The target is an HPr family phosphocarrier protein from Planctomycetota.

Target sequence: MWAGEGTLDEPVCQTTVQIRSQNGLHLRPAMQFVDLANQYDCEITIGNEKRRGDAKSIMHVIGLAAAAGTRLEITAKGPRAEEAVEVLRAFMERQTFDEEPSEDKK

Starting binder sequence: SIPPGPLSELLRLVKEDPEAGREQFREELRQIAKSGEMGFTEEEAEEIAEAFWEPLKEVADEVFPQ

Modelled complex:
């Protein structure tokens, strides 16, 4: 007996991140975020009560215009949703360390 | 690397014809505002386009160096 086939029984995972970079979610981290999101087949949205969009669309992600301190929710629904949410959350945590002052001195 | 598609096409236009690239960028944000999908107004779309214009030009120069 099959179950769930006609109901589209899909996992849903959600997490909250806070933008910590002084420049907010600027273009380069936004591009990297979108590239990661596009590696997953699940449906992914990002936003808050003010603005919400498709995490796989660069225009939507920059349209969030998220400044430092902004809280955003990442929601994934479908295949590998839990993995997608965790990968994207971990990426957003790295953004607070992108500004290393002497890493490039060679 | 930059994924192929609309972003790379926009960046190339920004490099080759900055006025046209800027207007296309503004128009895309304005269309998102008109759709109501994301919750920002057309006025906010203009503010976003203005805020991201300089970063967009910088990325275009890096992806398509002279």
């Amino acid at each position: 007996m099959w179950a769930g086939e006609g109901t589209l029984d899909e996992p849903v995972c959600q997490t909250t991140v806070q933008i910590r970079s002084q420049n907010g979610l600027h273009l380069r981290p936004a591009m990297q975020f979108v590239d990661l999101a596009n590696q997953y087949d699940c449906e992914i949205t990002i936003g808050n009560e003010k603005r919400r969009g498709d995490a796989k669309s660069i225009m939507h992600v920059i349209g969030l215009a998220a400044a430092a301190g902004t809280r955003l929710e990442i929601t994934a629904k479908g295949p590998r949703a839990e993995e997608a949410v965790e990968v994207l959350r971990a990426f957003m945590e790295r953004q607070t360390f992108d500004e290393e002052p002497s890493e490039d001195k060679k | 690397s930059i994924p192929p598609g609309p972003l790379s096409e926009l960046l190339r236009l920004v490099k080759e014809d900055p006025e046209a690239g800027r207007e296309q960028f503004r128009e895309e944000l304005r269309q998102i505002a008109k759709s109501g999908e994301m919750g920002f107004t057309e006025e906010e779309a203009e503010e976003i386009a203005e805020a991201f214009w300089e970063p967009l030009k910088e990325v275009a120069d890096e992806v398509f160096p002279q």

Every structure and outcome here is a computed prediction, with no affinity measurement behind it.

In the binder's second helix, I32 rests against the target's M59 and H60. What does the swap I32D do? Predicted binding is much weaker than for the template, meaning the best design so far, here the starting binder. The variant has no reliable pose, so its contacts cannot be read. Aspartate probably pays heavily for shedding water where isoleucine offers the target a nonpolar surface.

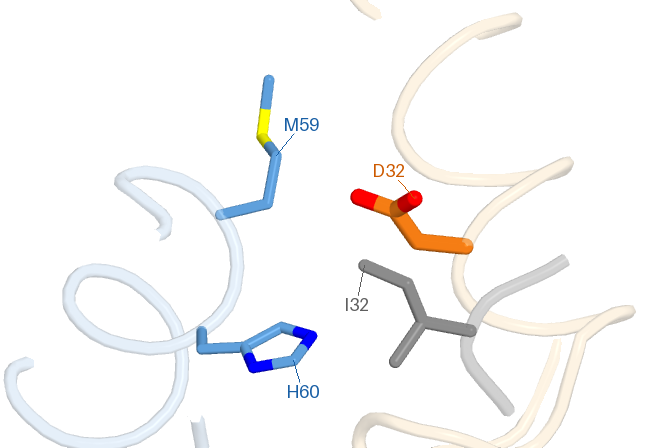
The swap I32D is shown near the target's M59 and H60, with the old side chain in gray, the new one in orange and target residues in blue. Throughout, dashed lines are the polar contacts of just the one model drawn; some don't hold up in repeat predictions, and the text doesn't count them.

What about L29I together with I48V? The binder's L29, in helix 2, touches the target's M59, while I48, in helix 3, lies against the target's G63 and A65. The pair is predicted to impair binding severely, and no dependable pose emerges. Both swaps stay hydrophobic, but one moves a branch and the other removes a carbon. A close fit may tolerate neither, though their separate effects are unknown.

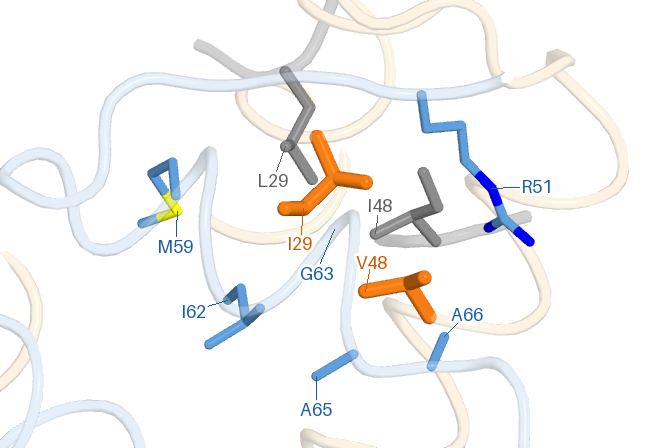
The swaps I48V and L29I appear with the target's R51, M59, I62, G63, A65 and A66.

L7, in the binder's first helix, contacts the target's M31 and I58. How does L7V compare? Predicted binding is weaker, and the variant's placement is uncertain. Valine is shorter and branches nearer the backbone, so it may fall short of the two nonpolar side chains that leucine reaches.

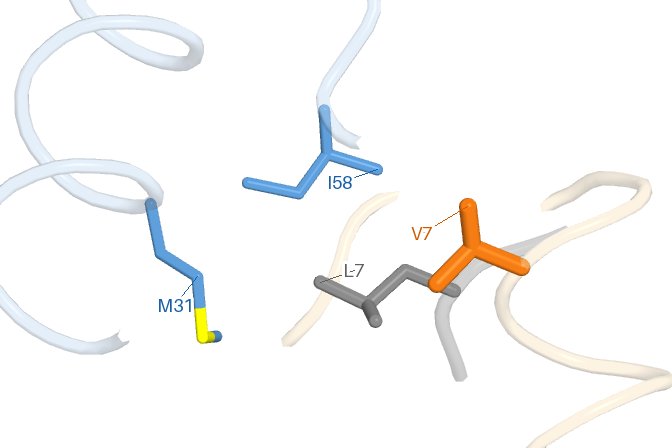
The swap L7V is drawn beside the target's M31 and I58.

The binder's loop residue M38 forms a backbone-to-backbone hydrogen bond with the target's R52 and nestles against its R52, G53, H60, G63 and L64. What follows from M38G? This swap is predicted to impair binding and yields no trustworthy pose. Glycine could still make the hydrogen bond, but it has no side chain to pack and probably leaves the loop more flexible.

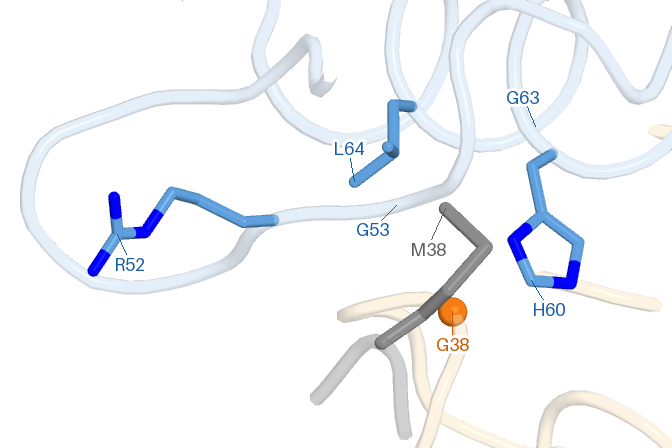
The swap M38G is shown among the target's R52, G53, H60, G63 and L64.

Suppose that same M38 is changed by M38I, along with F25L in helix 2, where the binder's phenylalanine meets the target's M59 and I62. Which way does the prediction move? It moves toward weaker binding, again without a well-defined pose. Leucine may cover less of the nonpolar patch than the ring does, or isoleucine may sit awkwardly in the loop. This variant cannot tell the two apart.

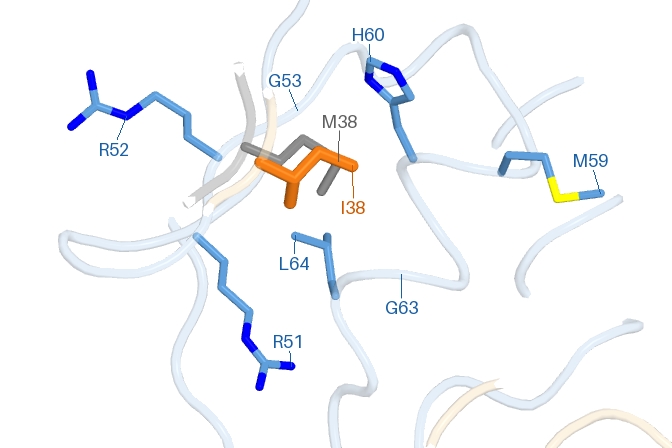
The swap M38I appears with the target's R51, R52, G53, M59, H60, G63 and L64.

In helix 3, the binder's F52 lies against the target's H26, L27 and I62. What is the effect of F52N? Predicted binding is much stronger, and this variant becomes the template. N52 hydrogen-bonds to the backbone of the target's L27 and still touches its I62. Nearby, the binder's I48 trades its contact with the target's A65 for one with I62. The likely lesson is that this spot offers a polar backbone group, which a small amide can satisfy and a phenyl ring cannot. Removing the bulky ring may also let the helix settle differently.

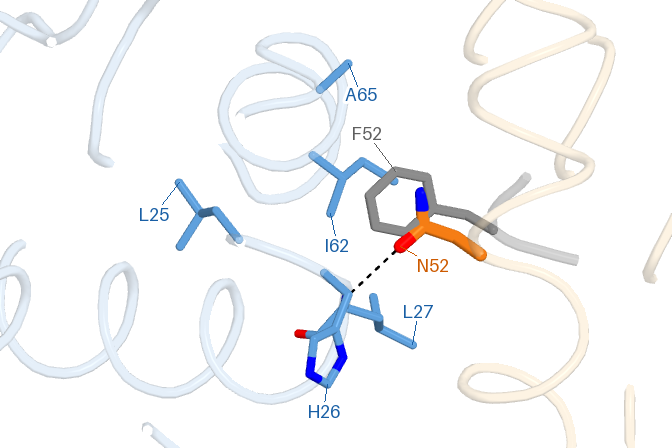
The swap F52N is shown with the target's L25, H26, L27, I62 and A65.

With N52 in place, how does E37L fare alongside E44D? The binder's E37, in the loop, leans on the target's H60, and E44, in helix 3, forms a salt bridge with the target's R51. Together the swaps are predicted to impair binding. L37 only grazes the target's R52, D44 keeps the salt bridge, and the binder's N52 loses touch with the target's I62. The lost H60 contact or the shorter reach of aspartate could be responsible, but neither is tested alone.

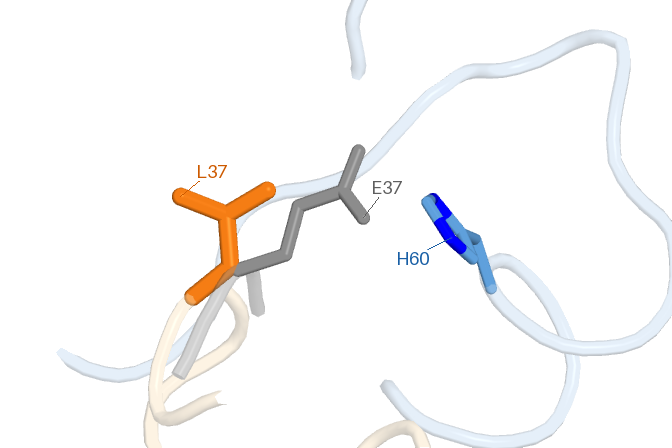
The swap E37L is drawn next to the target's H60.

The binder's P4 sits in a loop with no lasting target contact, and its I32 touches the target's M59 and H60. What do P4S and I32L bring? Predicted binding is essentially unchanged, and the template stays. S4 makes no steady contact either, while L32 keeps both of isoleucine's partners. The binder's I48 regains the target's A65, but E37 loses the target's H60 and N52 loses its I62. Leucine seems to supply the nonpolar surface that aspartate lacks at position 32.

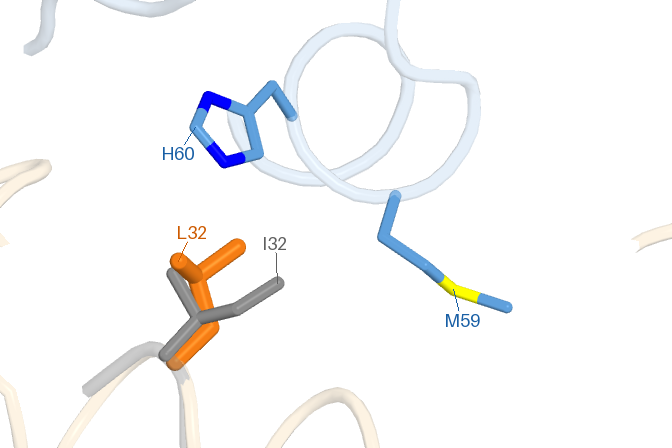
The swap I32L appears with the target's M59 and H60.

What happens when G5I is combined with M38V? The binder's G5 is a loop residue with no steady partner, whereas M38 holds the backbone of the target's R52 and touches the surface around its H60. Predicted binding falls sharply. The binder adopts a different pose, with V38 against the target's Q32 and I5 just brushing its H26. Isoleucine may forbid a loop shape that glycine allows, but with two swaps and a new pose, the cause remains open.

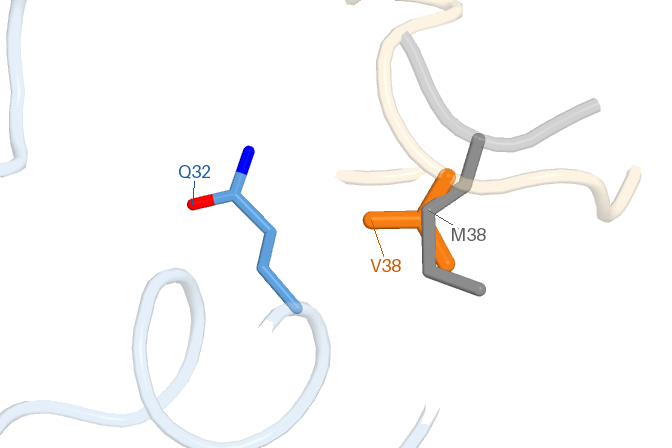
The swap M38V is shown with the target's Q32, with the old binder laid onto the new pose.

V59, in the binder's third helix, contacts the target's R28 and M31. What does V59E do there? It is predicted to impair binding. E59 forms a salt bridge with the target's R28 and still touches M31, but the binder's neighboring E58 loses its own bridge to R28. The new charge probably just replaces an existing pairing, while giving the target's methionine a less hydrophobic neighbor.

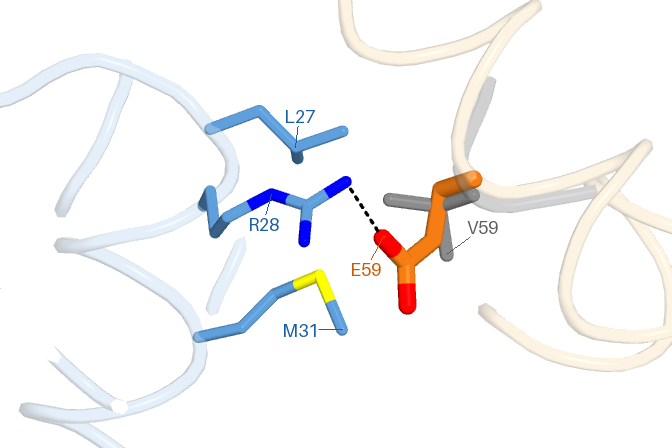
The swap V59E is drawn with the target's L27, R28 and M31.

And if M38G and V59E are made together, altering the binder's contacts with both the R52 and R28 regions of the target? Predicted binding is far weaker. G38 loses the backbone hydrogen bond and only skims the target's R51 and R52. E59 touches the target's M31 without bridging to R28, and the binder's E58 loses its bridge too. Two separate footholds appear to loosen at once.

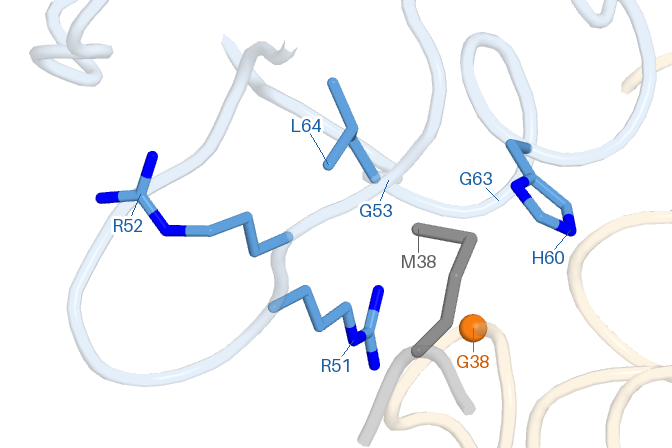
The swap M38G appears among the target's R51, R52, G53, H60, G63 and L64.

The binder's L7 meets the target's M31 and I58, and its N52 bonds to the target's L27 backbone while touching I62. How do L7M and N52D compare? The pair is predicted to impair binding greatly. M7 retains only the target's I58. D52 still hydrogen-bonds to the target's L27 backbone and now rests on L27 instead of I62. The lost M31 contact may matter, as may a charge placed among nonpolar residues. Evidently the hydrogen bond alone does not guarantee a favorable prediction.

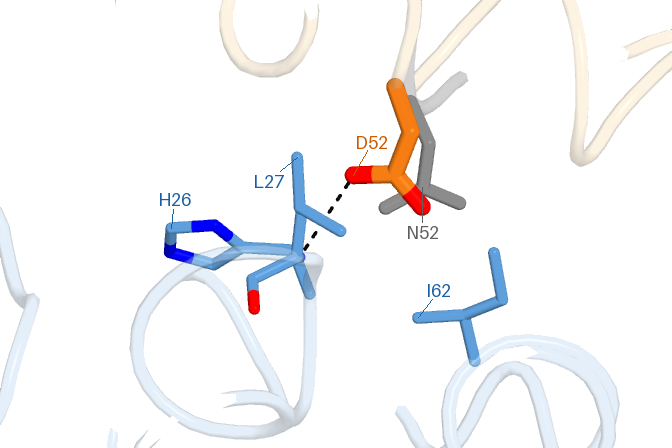
The swap N52D is shown with the target's H26, L27 and I62.

What comes of pairing I32L with M38V, at two binder positions that both touch the target's H60, with I32 also on its M59 and M38 bonded to its R52? This combination is predicted to improve binding, and both swaps join N52 in the template. L32 keeps the target's M59 and H60. V38 keeps the backbone bond to the target's R52 but packs only against H60, and the binder's N52 loses the target's I62.

The sparser contacts do not explain the gain. Perhaps valine steadies the loop while leucine fits well beside it, but neither swap is isolated. The result does suggest that the earlier setback with G5I and M38V is not due to valine alone.

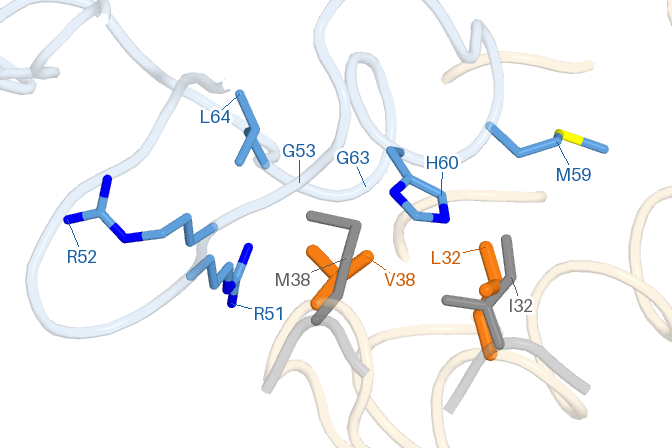
The swaps M38V and I32L appear with the target's R51, R52, G53, M59, H60, G63 and L64.

In this template, the binder's E37 only grazes the target's R52 and H60, while L56, in helix 3, lies against the target's L27. What is expected of E37N with L56K? Binding is predicted to be much weaker, with no reliable pose. Lysine puts a positive charge at a leucine-to-leucine contact near the target's R28, which makes it a plausible cause, although E37N may contribute.

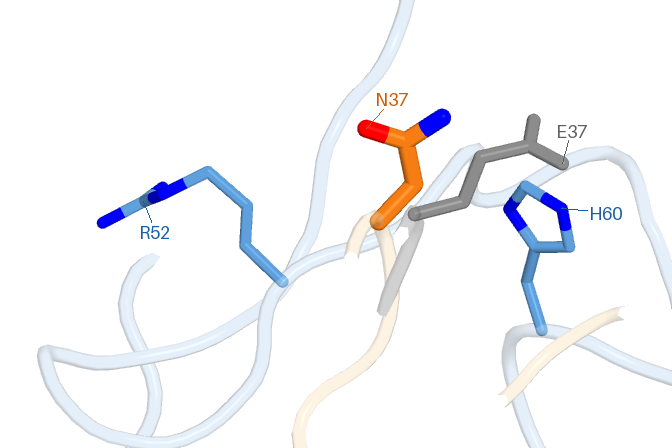
The swap E37N is shown near the target's R52 and H60, with the variant laid onto the earlier design's pose.

The binder's E44 pairs with the target's R51 in a salt bridge. How does E44K fare? The swap is predicted to impair binding severely. K44 sits close to the target's R51, so an attraction probably turns into repulsion between two positive charges.

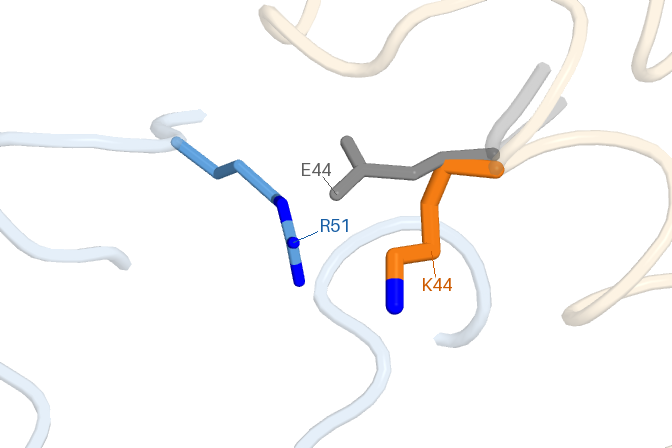
The swap E44K is drawn beside the target's R51.

What about L7I and F25Y, where the binder's L7 touches the target's M31 and I58, and F25 touches its M59 and I62? Predicted binding drops steeply, and the pose is uncertain. Isoleucine changes the shape at position 7, and tyrosine brings a hydroxyl to a nonpolar contact. Either could spoil the fit.

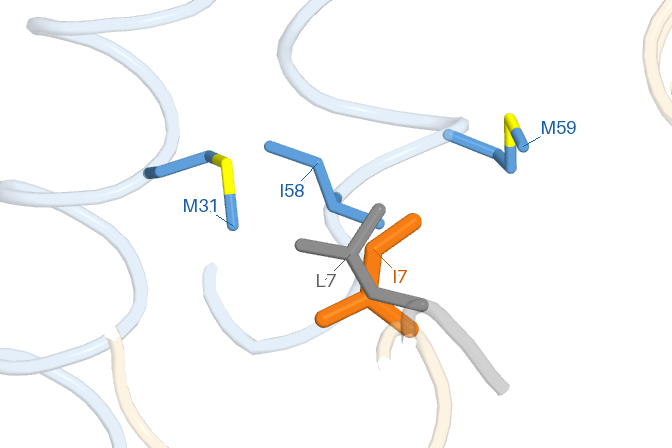
The swap L7I appears with the target's M31, I58 and M59.

L10, in the binder's first helix, makes only glancing contact with the target's M59. What does L10Y do? Predicted binding is weaker, even though Y10 now packs against that methionine. The contacts do not account for the loss, though the larger ring might crowd the binder's own helices.

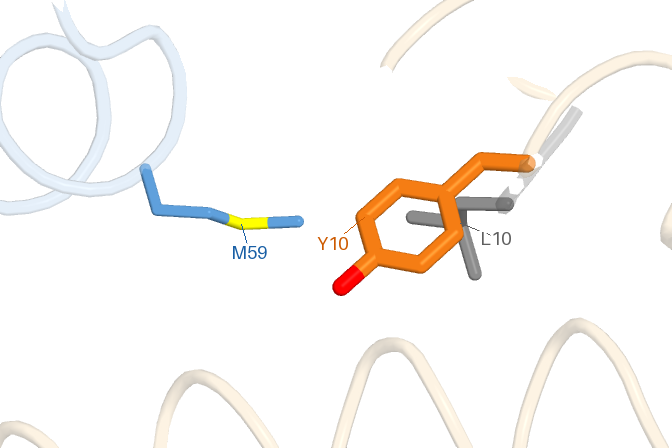
The swap L10Y is shown with the target's M59.

The best design overall carries I32L, M38V and F52N. Its predicted binding is much stronger than that of the starting binder, and its interface is modelled with confidence.

Final binder sequence: SIPPGPLSELLRLVKEDPEAGREQFREELRQLAKSGEVGFTEEEAEEIAEANWEPLKEVADEVFPQ

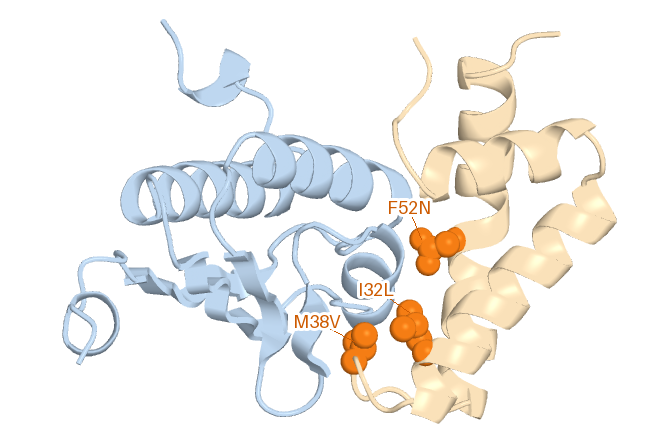
The whole final complex is shown with the target in pale blue, the binder in pale orange and the side chains that differ from the start as orange spheres.

The predictions favor a binder that covers this target's nonpolar patches with closely fitting hydrophobic side chains. The binder's L7 meets the target's M31 and I58, while F25, L29 and L32 gather around the target's M59. The binder's I48 lies on the target's I62, G63 and A65, L56 on its L27, and V59 on its R28 and M31. F40, on the target's R51 and G63, and P55, on its L27, complete this surface but are untested.

Polar contacts are favored at particular sites: a small neutral amide at binder position 52 for the target's L27 backbone, and a backbone hydrogen bond from position 38 to the target's R52, with valine preferred there when paired with L32. Acidic residues suit the target's arginines, with the binder's E44 facing R51 and its untested E58 and E62 facing R28.

The predictions argue against an acid at binder position 32 or 59, a positive charge at 44, glycine at 38, valine at 7 and tyrosine at 10. Even conservative hydrophobic swaps call for caution, and an added contact need not mean stronger predicted binding.